Reading a nanobody interface on a folate-pathway kinase

The surface this nanobody covers is mostly loops, bordered by stretches of helix and strand, and it mixes prolines and other nonpolar residues with histidines and charged side chains. It belongs to 2-amino-4-hydroxy-6-hydroxymethyldihydropteridine pyrophosphokinase from Bacteroidales, an enzyme of folate synthesis.

Target sequence: MKTTANVQTSQNSSRKNKVFLALGSNLGDRDALLDAAEALIGRRVGKIVAKSSRFENPAAGFKSDNDFLNEAIEVATVLSPQSLLSEINGIERCLGRERKSMACEYHDRTMDIDIIYYGDAIINEPQLVVPHPRMAERMFVLQPLNEIAPGFVHPLLHRTSSELLASLQSG

Starting nanobody: DVQLVESGGGLVQPGGSLRLSCAASESIFRNNYMAWYRQGPGEQRELVAVITSGGLTNYADSVKGRFTISRDNAKNMVYLLMSNLRPEDTAVYYCNRVLGGPWGQGTQVTVSS

Here is the predicted structure of the unmutated complex.
Amino acid sequence: MKTTANVQTSQNSSRKNKVFLALGSNLGDRDALLDAAEALIGRRVGKIVAKSSRFENPAAGFKSDNDFLNEAIEVATVLSPQSLLSEINGIERCLGRERKSMACEYHDRTMDIDIIYYGDAIINEPQLVVPHPRMAERMFVLQPLNEIAPGFVHPLLHRTSSELLASLQSG
Amino acid sequence: DVQLVESGGGLVQPGGSLRLSCAASESIFRNNYMAWYRQGPGEQRELVAVITSGGLTNYADSVKGRFTISRDNAKNMVYLLMSNLRPEDTAVYYCNRVLGGPWGQGTQVTVSS
Repeated sequence: MKTTANVQTSQNSSRKNKVFLALGSNLGDRDALLDAAEALIGRRVGKIVAKSSRFENPAAGFKSDNDFLNEAIEVATVLSPQSLLSEINGIERCLGRERKSMACEYHDRTMDIDIIYYGDAIINEPQLVVPHPRMAERMFVLQPLNEIAPGFVHPLLHRTSSELLASLQSG
Repeated sequence: DVQLVESGGGLVQPGGSLRLSCAASESIFRNNYMAWYRQGPGEQRELVAVITSGGLTNYADSVKGRFTISRDNAKNMVYLLMSNLRPEDTAVYYCNRVLGGPWGQGTQVTVSS
């Protein structure tokens, strides 16, 4: 029996899926990189319906050039979960390897894009686990997600974004 | 296929308790939602409990308050503590990552007076 994922066919291209993505950048001009990622997502993935404020998350508890700037966005897309992952990987490579000829930079990540939710779908494939398996442990995901989707219900945990955030804050 | 090994089932009287264990391979266990399912006679396999890598849980309404799922990430183990067992809990119990396969042999739980 094959693990089932919500898959859109080309015959159902009018159907839009509600997707939540977590974006993070910790290198270079982080705001410019997040702006670029949003533009590429808008062009290659789908309409950005909402976006959160951007939160700074220091890696060592103080500001540095390596601190993350994080946001969450809601996107309406006709892409299947697998096509969405493929486009996201392409955007990460595009923004992370703009200077691919400068191979010495490839060990750092300038842009991370994670799929948090794909509607109410539950997907478990080797490279694609949705809802994101660690989202409920990550303040840098739950804070921005709570701004744009406080009432969205996690399909496995049956808790809203605000409830998940409260649980993480009290732990 | 020895990637999932369930144990701890048995025959128990109504109101009794059992603790199920599941040893999972690292590839199934690491950074995944883990779950217990059960399949009664002639029934489809149903989700009973789920646990995140960080320990957040959710339960089917039929077992909420009676069952407790837990995990040991260092040992790749998942547990199900079942209390106040009822005849309706009789099933083969399976662990897996959520929506995973292949399945283990499961462990039989029989609640009978």

Every structure here is a computer model, and every effect on binding is predicted from those models rather than measured. Numbering runs sequentially along each chain and follows no antibody scheme. Each mutant is built on and compared with the baseline, the best design so far, and mutations are always in the binder.

1. Would L99G likely compromise the binder's hold on the target? Result: Yes, it is predicted to weaken it greatly. Leu99, in the binder's CDR3 loop, rests against target Ile122. Glycine has no side chain to offer there and instead makes a backbone hydrogen bond to target Asn124. The binder shifts, and its Tyr33 leaves target Val129 and Pro131 while picking up Ala136 and Leu157. A nonpolar side chain at 99 probably helps hold the whole binder in register. The starting design remains the baseline.

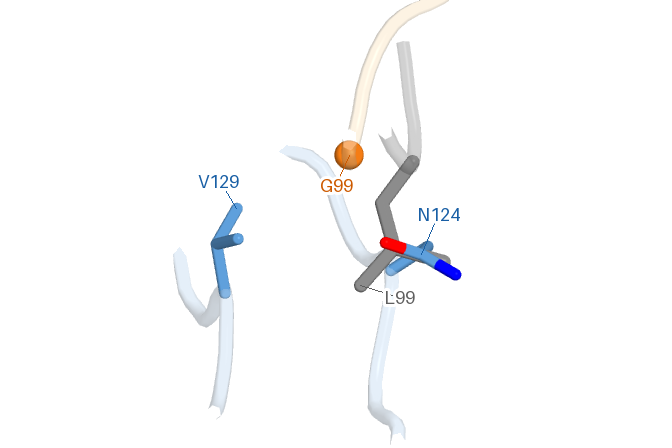
L99G, with the old binder laid onto the new pose, the old side chain in gray, the new residue in orange, and target Asn124 and Val129 in blue. These views use one predicted model apiece and draw its polar contacts as dashes; only those that persist from model to model count as bonds in the text.

2. True or false: the N32S mutant is predicted to bind less tightly than the baseline. Result: True, its modelled binding is weaker. Asn32 in CDR1 only grazes target Asn124 and Val129, and the shorter serine keeps just a faint touch on Asn124. So small a change in contacts does not readily explain the loss. Asn32 stays.

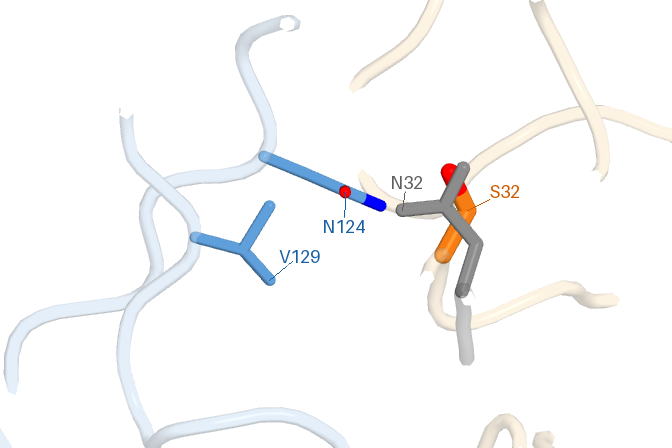
N32S beside target Asn124 and Val129.

3. What is the verdict on S53L/R97S/L99I: tighter, looser or the same? Result: About the same, by prediction. In CDR2, Leu53 trades serine's hydrogen bond to target Glu137 for packing against Arg134. In CDR3, Ser97 keeps a hydrogen bond to target Asn124 without arginine's packing, and Ile99 still meets target Ile122. Binder Thr52 also gains a bond to Glu137, and binder Val98 reaches Ile122. Gains and losses may cancel, and none of these mutations is kept.

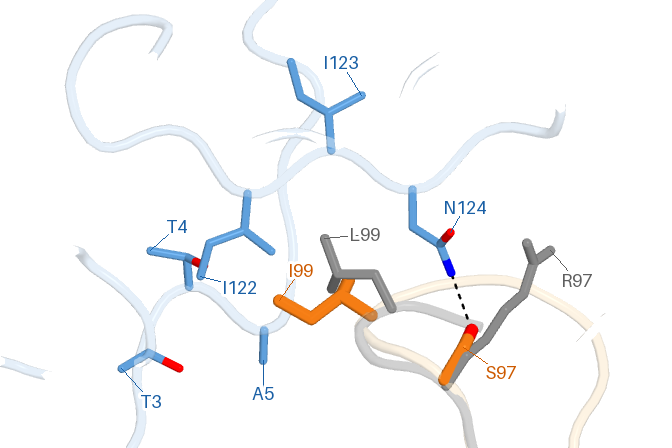
L99I and R97S with target Ile122, Ile123 and Asn124.

4. Would Y33S hurt how this binder sticks to the target? Result: Yes, it is predicted to hurt. Tyr33 in CDR1 nestles among target Val129, Pro131, His132, Pro133, His154 and Leu156, hydrogen bonding to His154 and to the backbone of Pro131 and His132. Serine gives all of this up and bonds to target Glu137 in a shifted pose, while binder Arg97 loses its grip on target Asn124. New contacts, including a bond from binder Asn32 to target Arg134, seem to compensate only in part. Tyr33 stays.

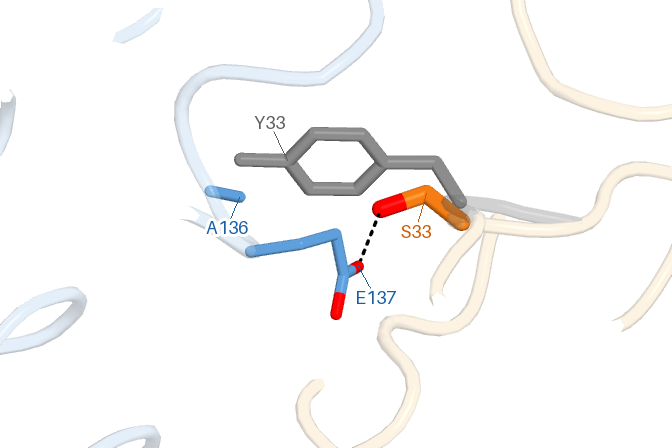
Y33S near target Ala136 and Glu137, with the old binder laid onto the new pose.

5. Is N32Y/N58K/L99G a stronger or weaker binder than the baseline? Result: Far weaker, as computed. The mutant has no reliable placement, so only the old contacts can guide us. Asn58 in CDR2 normally bonds to target His158 and the Leu156 backbone while lying against Leu157, an arrangement a long, charged lysine may not reproduce. L99G is already damaging alone, so the effects of the other mutations remain unclear. The baseline stands.

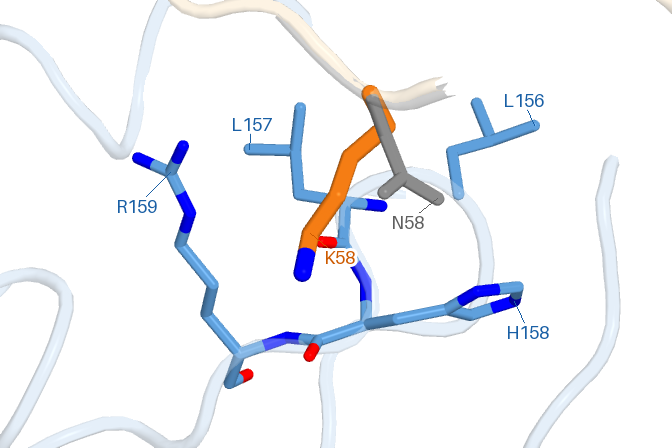
N58K laid onto the earlier pose, beside target Leu156, Leu157, His158 and Arg159.

6. Is N32D/Y33S/V98T likely to loosen the binder's hold? Result: Yes, severely, according to the prediction. No dependable pose emerges. Besides removing the Tyr33 ring, the mutant puts a negative charge next door and adds a hydroxyl at 98, where valine leans on target Leu156. It fares worse than Y33S alone, suggesting that at least one of the extra mutations adds to the harm. All are discarded.

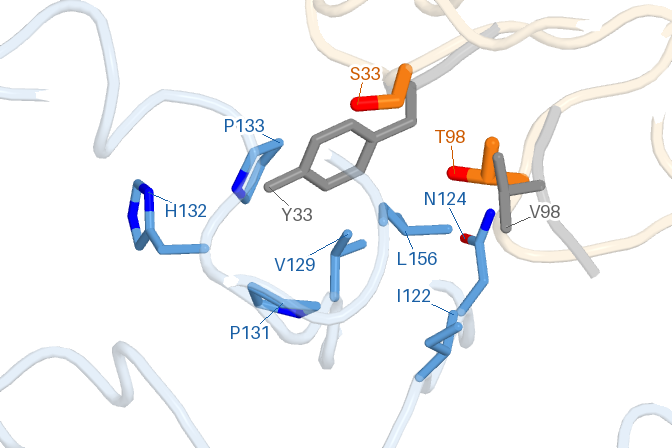
Y33S and V98T laid onto the earlier pose, with target Asn124, Val129, Pro131, His132, Pro133 and Leu156.

7. True or false: R97I binds less tightly than the baseline. Result: True, predicted binding is much weaker. Binder Arg97 lies along target Asn124 and hydrogen bonds to it, whereas the isoleucine mutant cannot be placed with confidence. Serine is tolerated here in mutant 3, albeit with other changes, so the position may need polarity more than arginine's length or charge. Arg97 stays.

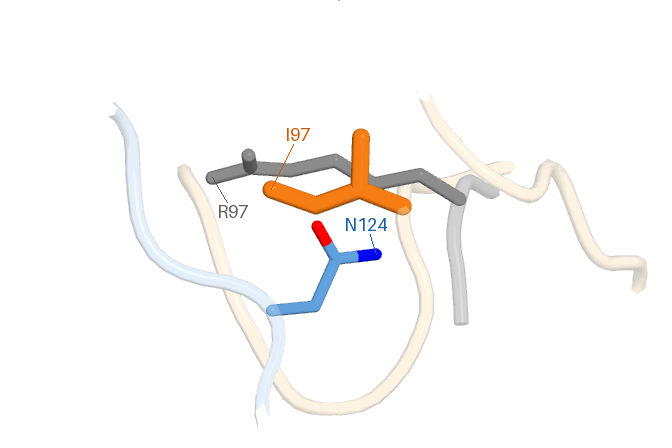
R97I next to target Asn124.

8. Does L99V make for tighter, looser or unchanged binding? Result: Tighter, in the model. Valine keeps leucine's contact with target Ile122, and the design improves even though binder Arg97 loses its hydrogen bond to target Asn124. The contacts alone do not explain the gain. Perhaps a side chain that branches close to the backbone steadies CDR3 while preserving the nonpolar contact that glycine lacks. The L99V mutant becomes the baseline.

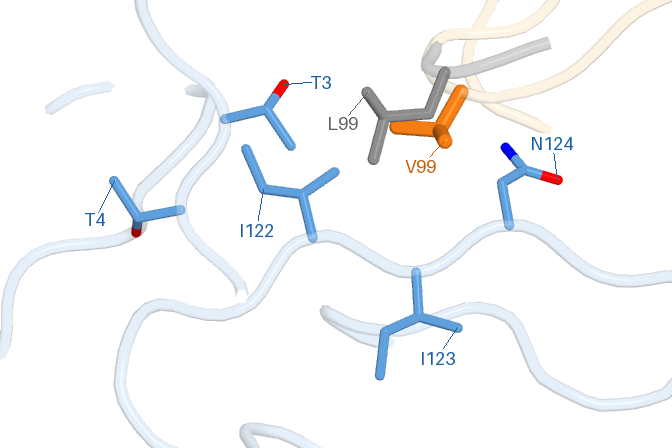
L99V with target Ile122, Ile123 and Asn124.

9. Would N58T harm the binder's attachment? Result: Yes, it is expected to do serious harm. The model finds no convincing pose with threonine. Asparagine's amide can both donate and accept hydrogen bonds, and binder Asn58 links the target's Leu156 backbone with His158. Threonine is also polar, but it is shorter and branched and probably cannot span that gap. Asn58 stays.

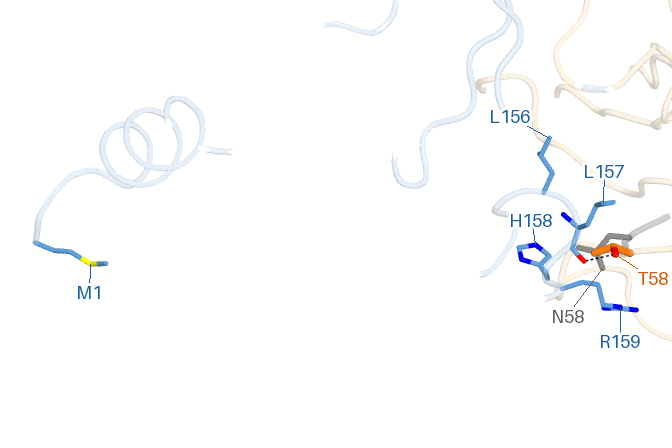
N58T beside target Leu156, Leu157, His158 and Arg159.

10. Is G54A/L56S/V99L stronger or weaker than the baseline? Result: Much weaker, by prediction. In the baseline's CDR2, Gly54 brushes target Glu137, and Leu56 lightly meets target Ala136, Leu157, Arg159 and Leu164. The mutant has no trustworthy pose. Alanine may restrict the turn, serine removes nonpolar surface, and V99L undoes the previous gain, but their shares of the loss cannot be separated. None is carried forward.

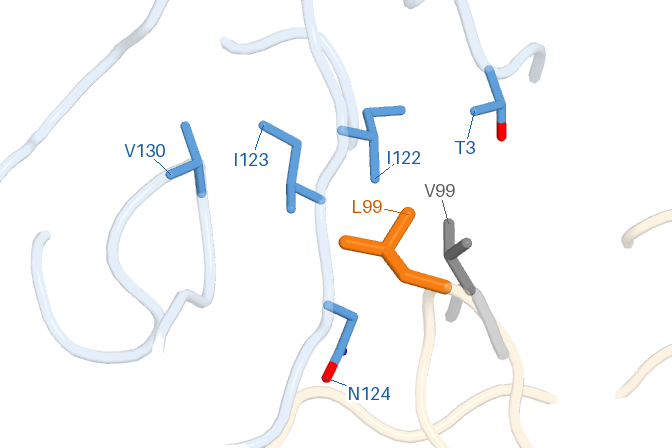
V99L laid onto the earlier pose, near target Ile122, Ile123 and Asn124.

11. Would N31Y likely compromise the hold on the target? Result: Yes, the computed hold is far weaker. In the baseline, Asn31 of CDR1 sits against target Arg134. Tyrosine instead lies against target Asn124, Glu125 and Pro126. Meanwhile, binder Asn32 and Ser53 lose their hydrogen bonds to target Asn124 and Glu137, respectively, and binder Tyr33 loses its packing against target His132. The large ring appears to gain contacts at its neighbours' expense. Asn31 stays.

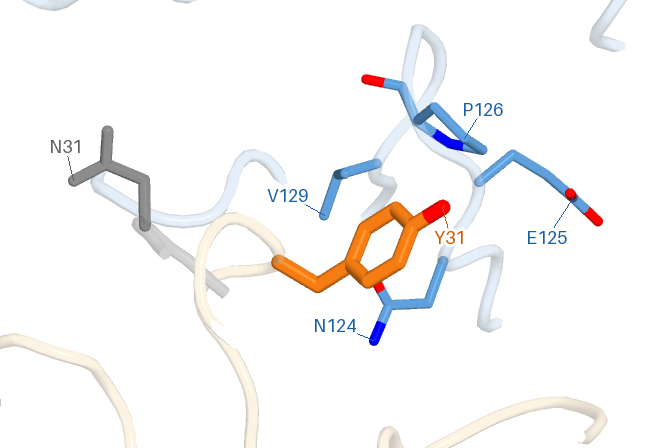
N31Y with target Asn124, Glu125, Pro126 and Val129, the old binder laid onto the new pose.

12. True or false: N31H/L56F/Y59K holds the target less tightly than the baseline does. Result: True, and the predicted drop is large. Rings replace binder Asn31, beside target Arg134, and binder Leu56, near target Leu157 and Arg159. The binder's Tyr59 has no consistent target contact to lose. Crowding is plausible, but with no settled pose the cause remains open. The baseline is unchanged.

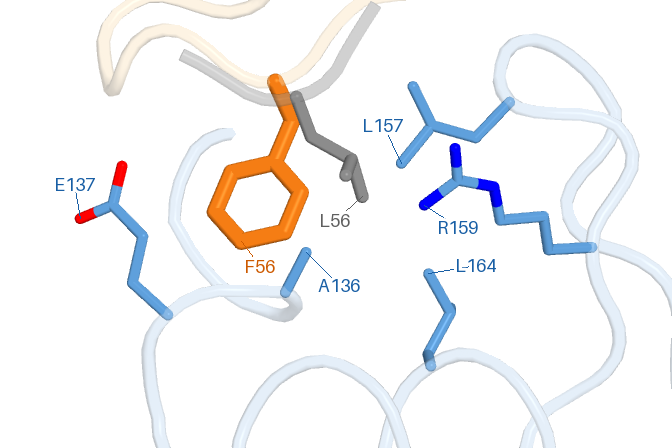
L56F among target Ala136, Glu137, Leu157, Arg159 and Leu164.

13. What is your verdict on Y33L: tighter, looser or the same? Result: Far looser, as modelled. Of tyrosine's broad network, leucine retains only the packing against target Pro133, and binder Asn32 also loses its bond to target Asn124. Nonpolar bulk seems insufficient at a site that offers both surfaces for a flat ring and partners for a hydroxyl. Tyr33 is retained.

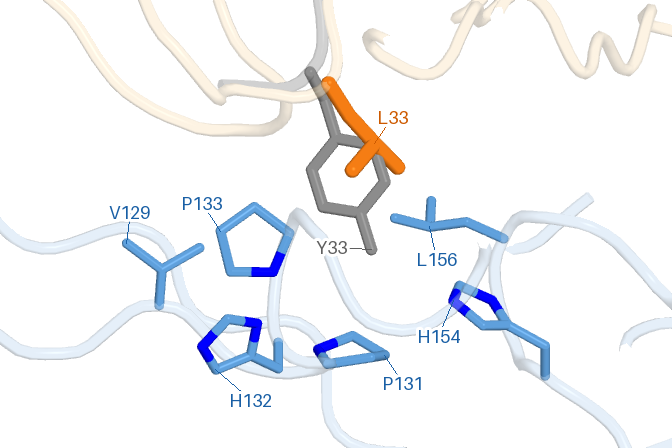
Y33L among target Val129, Pro131, His132, Pro133, His154 and Leu156.

14. Would N31T/Y33N/Y59S hurt how well the binder sticks? Result: Yes, it is predicted to hurt badly. The mutant's position on the target is uncertain. Asparagine at 33 can form hydrogen bonds but lacks tyrosine's reach toward target Pro131, His132 and His154. That makes it a likely contributor, although the mutations at 31 and 59 may also matter. The baseline stands.

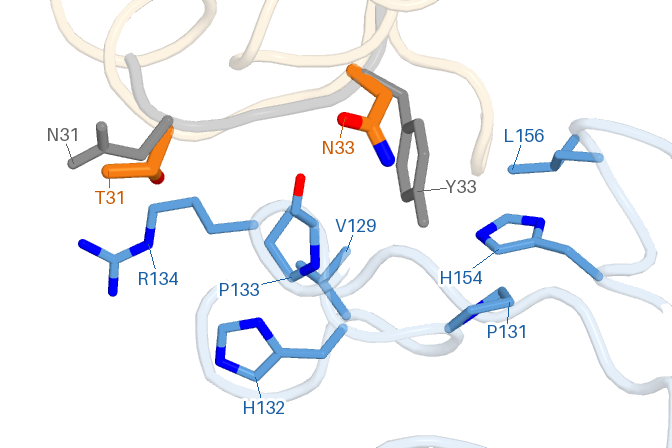
Y33N and N31T laid onto the earlier pose, with target Pro131, His132, Pro133, Arg134 and His154.

15. Is T52A/S53I/V99I a stronger or weaker binder than the baseline? Result: Stronger, by prediction. Ala52 keeps only a trace of threonine's contact with target Leu157. Ile53 gives up serine's hydrogen bond to target Glu137 and settles against Pro133 and Arg134, whose ring and long carbon stem can suit a nonpolar partner. Ile99 maintains the contact with target Ile122, and binder Asn31 switches from packing against Arg134 to hydrogen bonding with it. The new packing at 53 may help, but no mutation is isolated here. All three enter the new baseline.

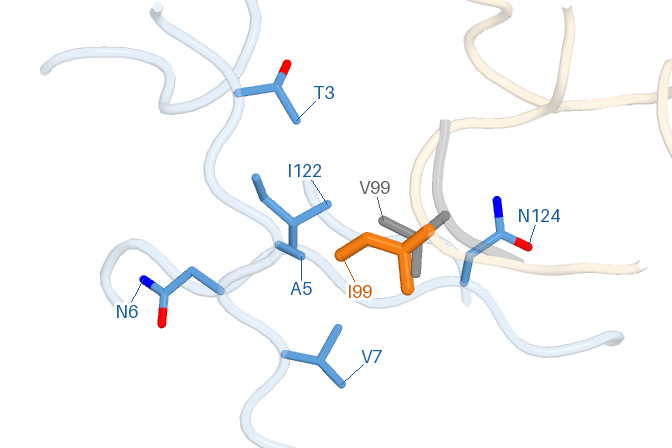
V99I with target Thr3, Ala5, Ile122 and Asn124.

16. Is Y33F/I53Y/T57K likely to weaken the binder's grip? Result: Yes, the expected loss is large. Phe33 still packs against target Pro133, His154 and Leu156 and adds Leu157, but it makes none of tyrosine's hydrogen bonds. Tyr53 keeps target Arg134 and loses Pro133. Lys57 only skims target Leu157 and Arg159, without the bond that the Thr57 backbone makes to Arg159. The missing hydroxyl at 33 is a plausible cause, though all three positions lose something. None of these mutations is kept.

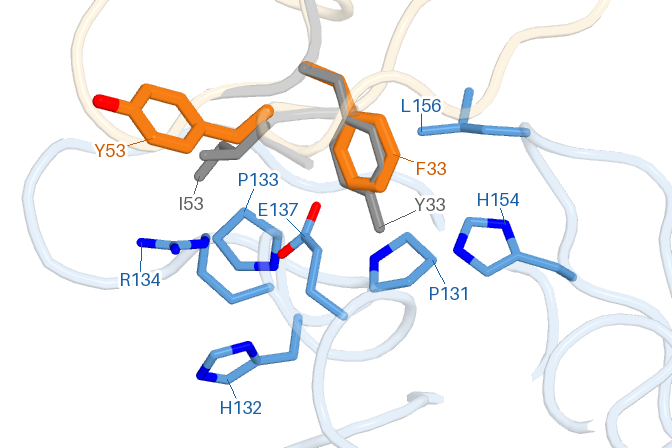
Y33F and I53Y with target Pro131, His132, Pro133, Arg134 and His154.

17. True or false: Y33S/G54N/I99V binds less tightly than the baseline. Result: True, its computed binding is far weaker. No clear pose is found. Valine at 99 serves well in mutant 8, so suspicion falls more on Y33S, which is harmful alone, and on G54N, which may distort the turn where the binder's Gly54 backbone bonds to target Glu137. The baseline holds.

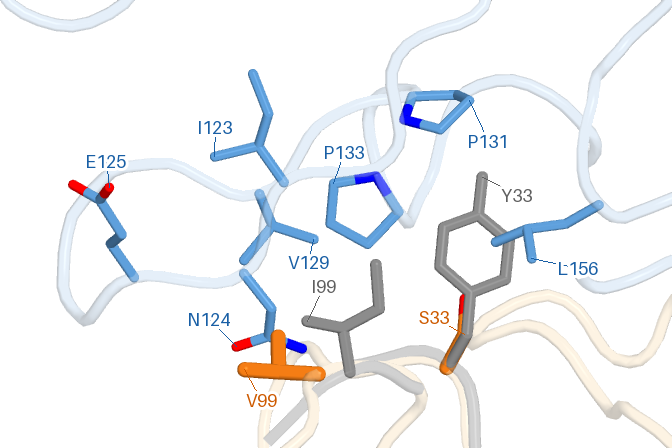
Y33S and I99V laid onto the earlier pose, with target Asn124, Val129, Pro131, Pro133 and Leu156.

18. Does V50K give tighter, looser or similar binding? Result: Much looser, the model predicts. Val50 in CDR2 makes only glancing contact with target Leu156, yet the lysine mutant cannot be placed reliably. A long, charged side chain may be hard to accommodate beside that nonpolar residue, or it may disturb the binder's own packing. Val50 stays.

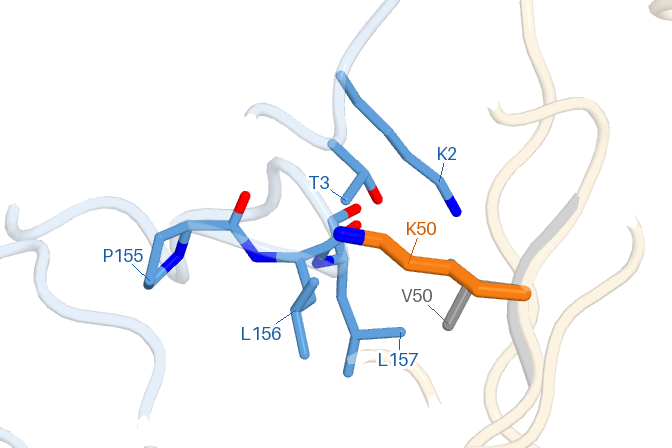
V50K laid onto the earlier pose, near target Pro155, Leu156 and Leu157.

The best design overall is mutant 15, which differs from the start by T52A/S53I/L99I. It is predicted to bind far better than the starting nanobody, and its interface is modelled with confidence.

Final nanobody: DVQLVESGGGLVQPGGSLRLSCAASESIFRNNYMAWYRQGPGEQRELVAVIAIGGLTNYADSVKGRFTISRDNAKNMVYLLMSNLRPEDTAVYYCNRVIGGPWGQGTQVTVSS

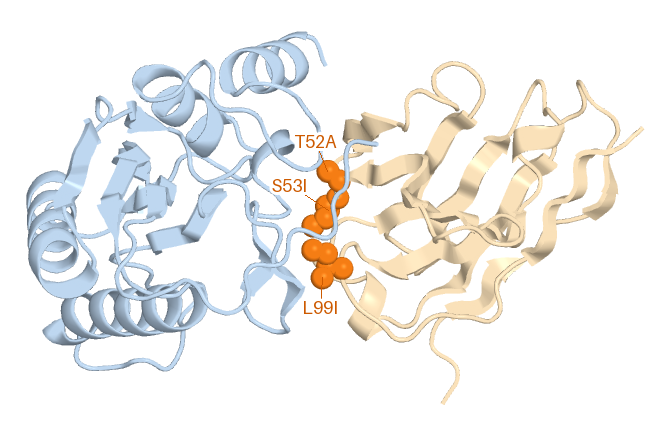
The whole final complex, with the target in pale blue, the binder in pale orange and the side chains that differ from the start as orange spheres.

What does this target want from a binder? The predictions favor tyrosine at binder position 33, where it packs among the residues around target Pro133 and Leu156 and bonds to His154 and the Pro131 and His132 backbone. They also favor asparagine at 58, bridging target Leu156 and His158, and a branched nonpolar residue at 99, valine or isoleucine, against target Ile122. Isoleucine at 53, lying on target Pro133 and Arg134, is favored in the company of binder Ala52 and Ile99.

Around these positions, the predictions support keeping the binder's Asn31 by target Arg134, and its Asn32 and a polar residue at 97 by target Asn124. The best design also uses the backbones of its Gly54, Thr57 and Val98 to bond to target Glu137, Arg159 and Asn124, respectively. The changes to avoid are replacing Tyr33 or Asn58, shortening Asn32 to serine, and placing glycine at 99, isoleucine at 97, a bulky ring at 31 or lysine at 50.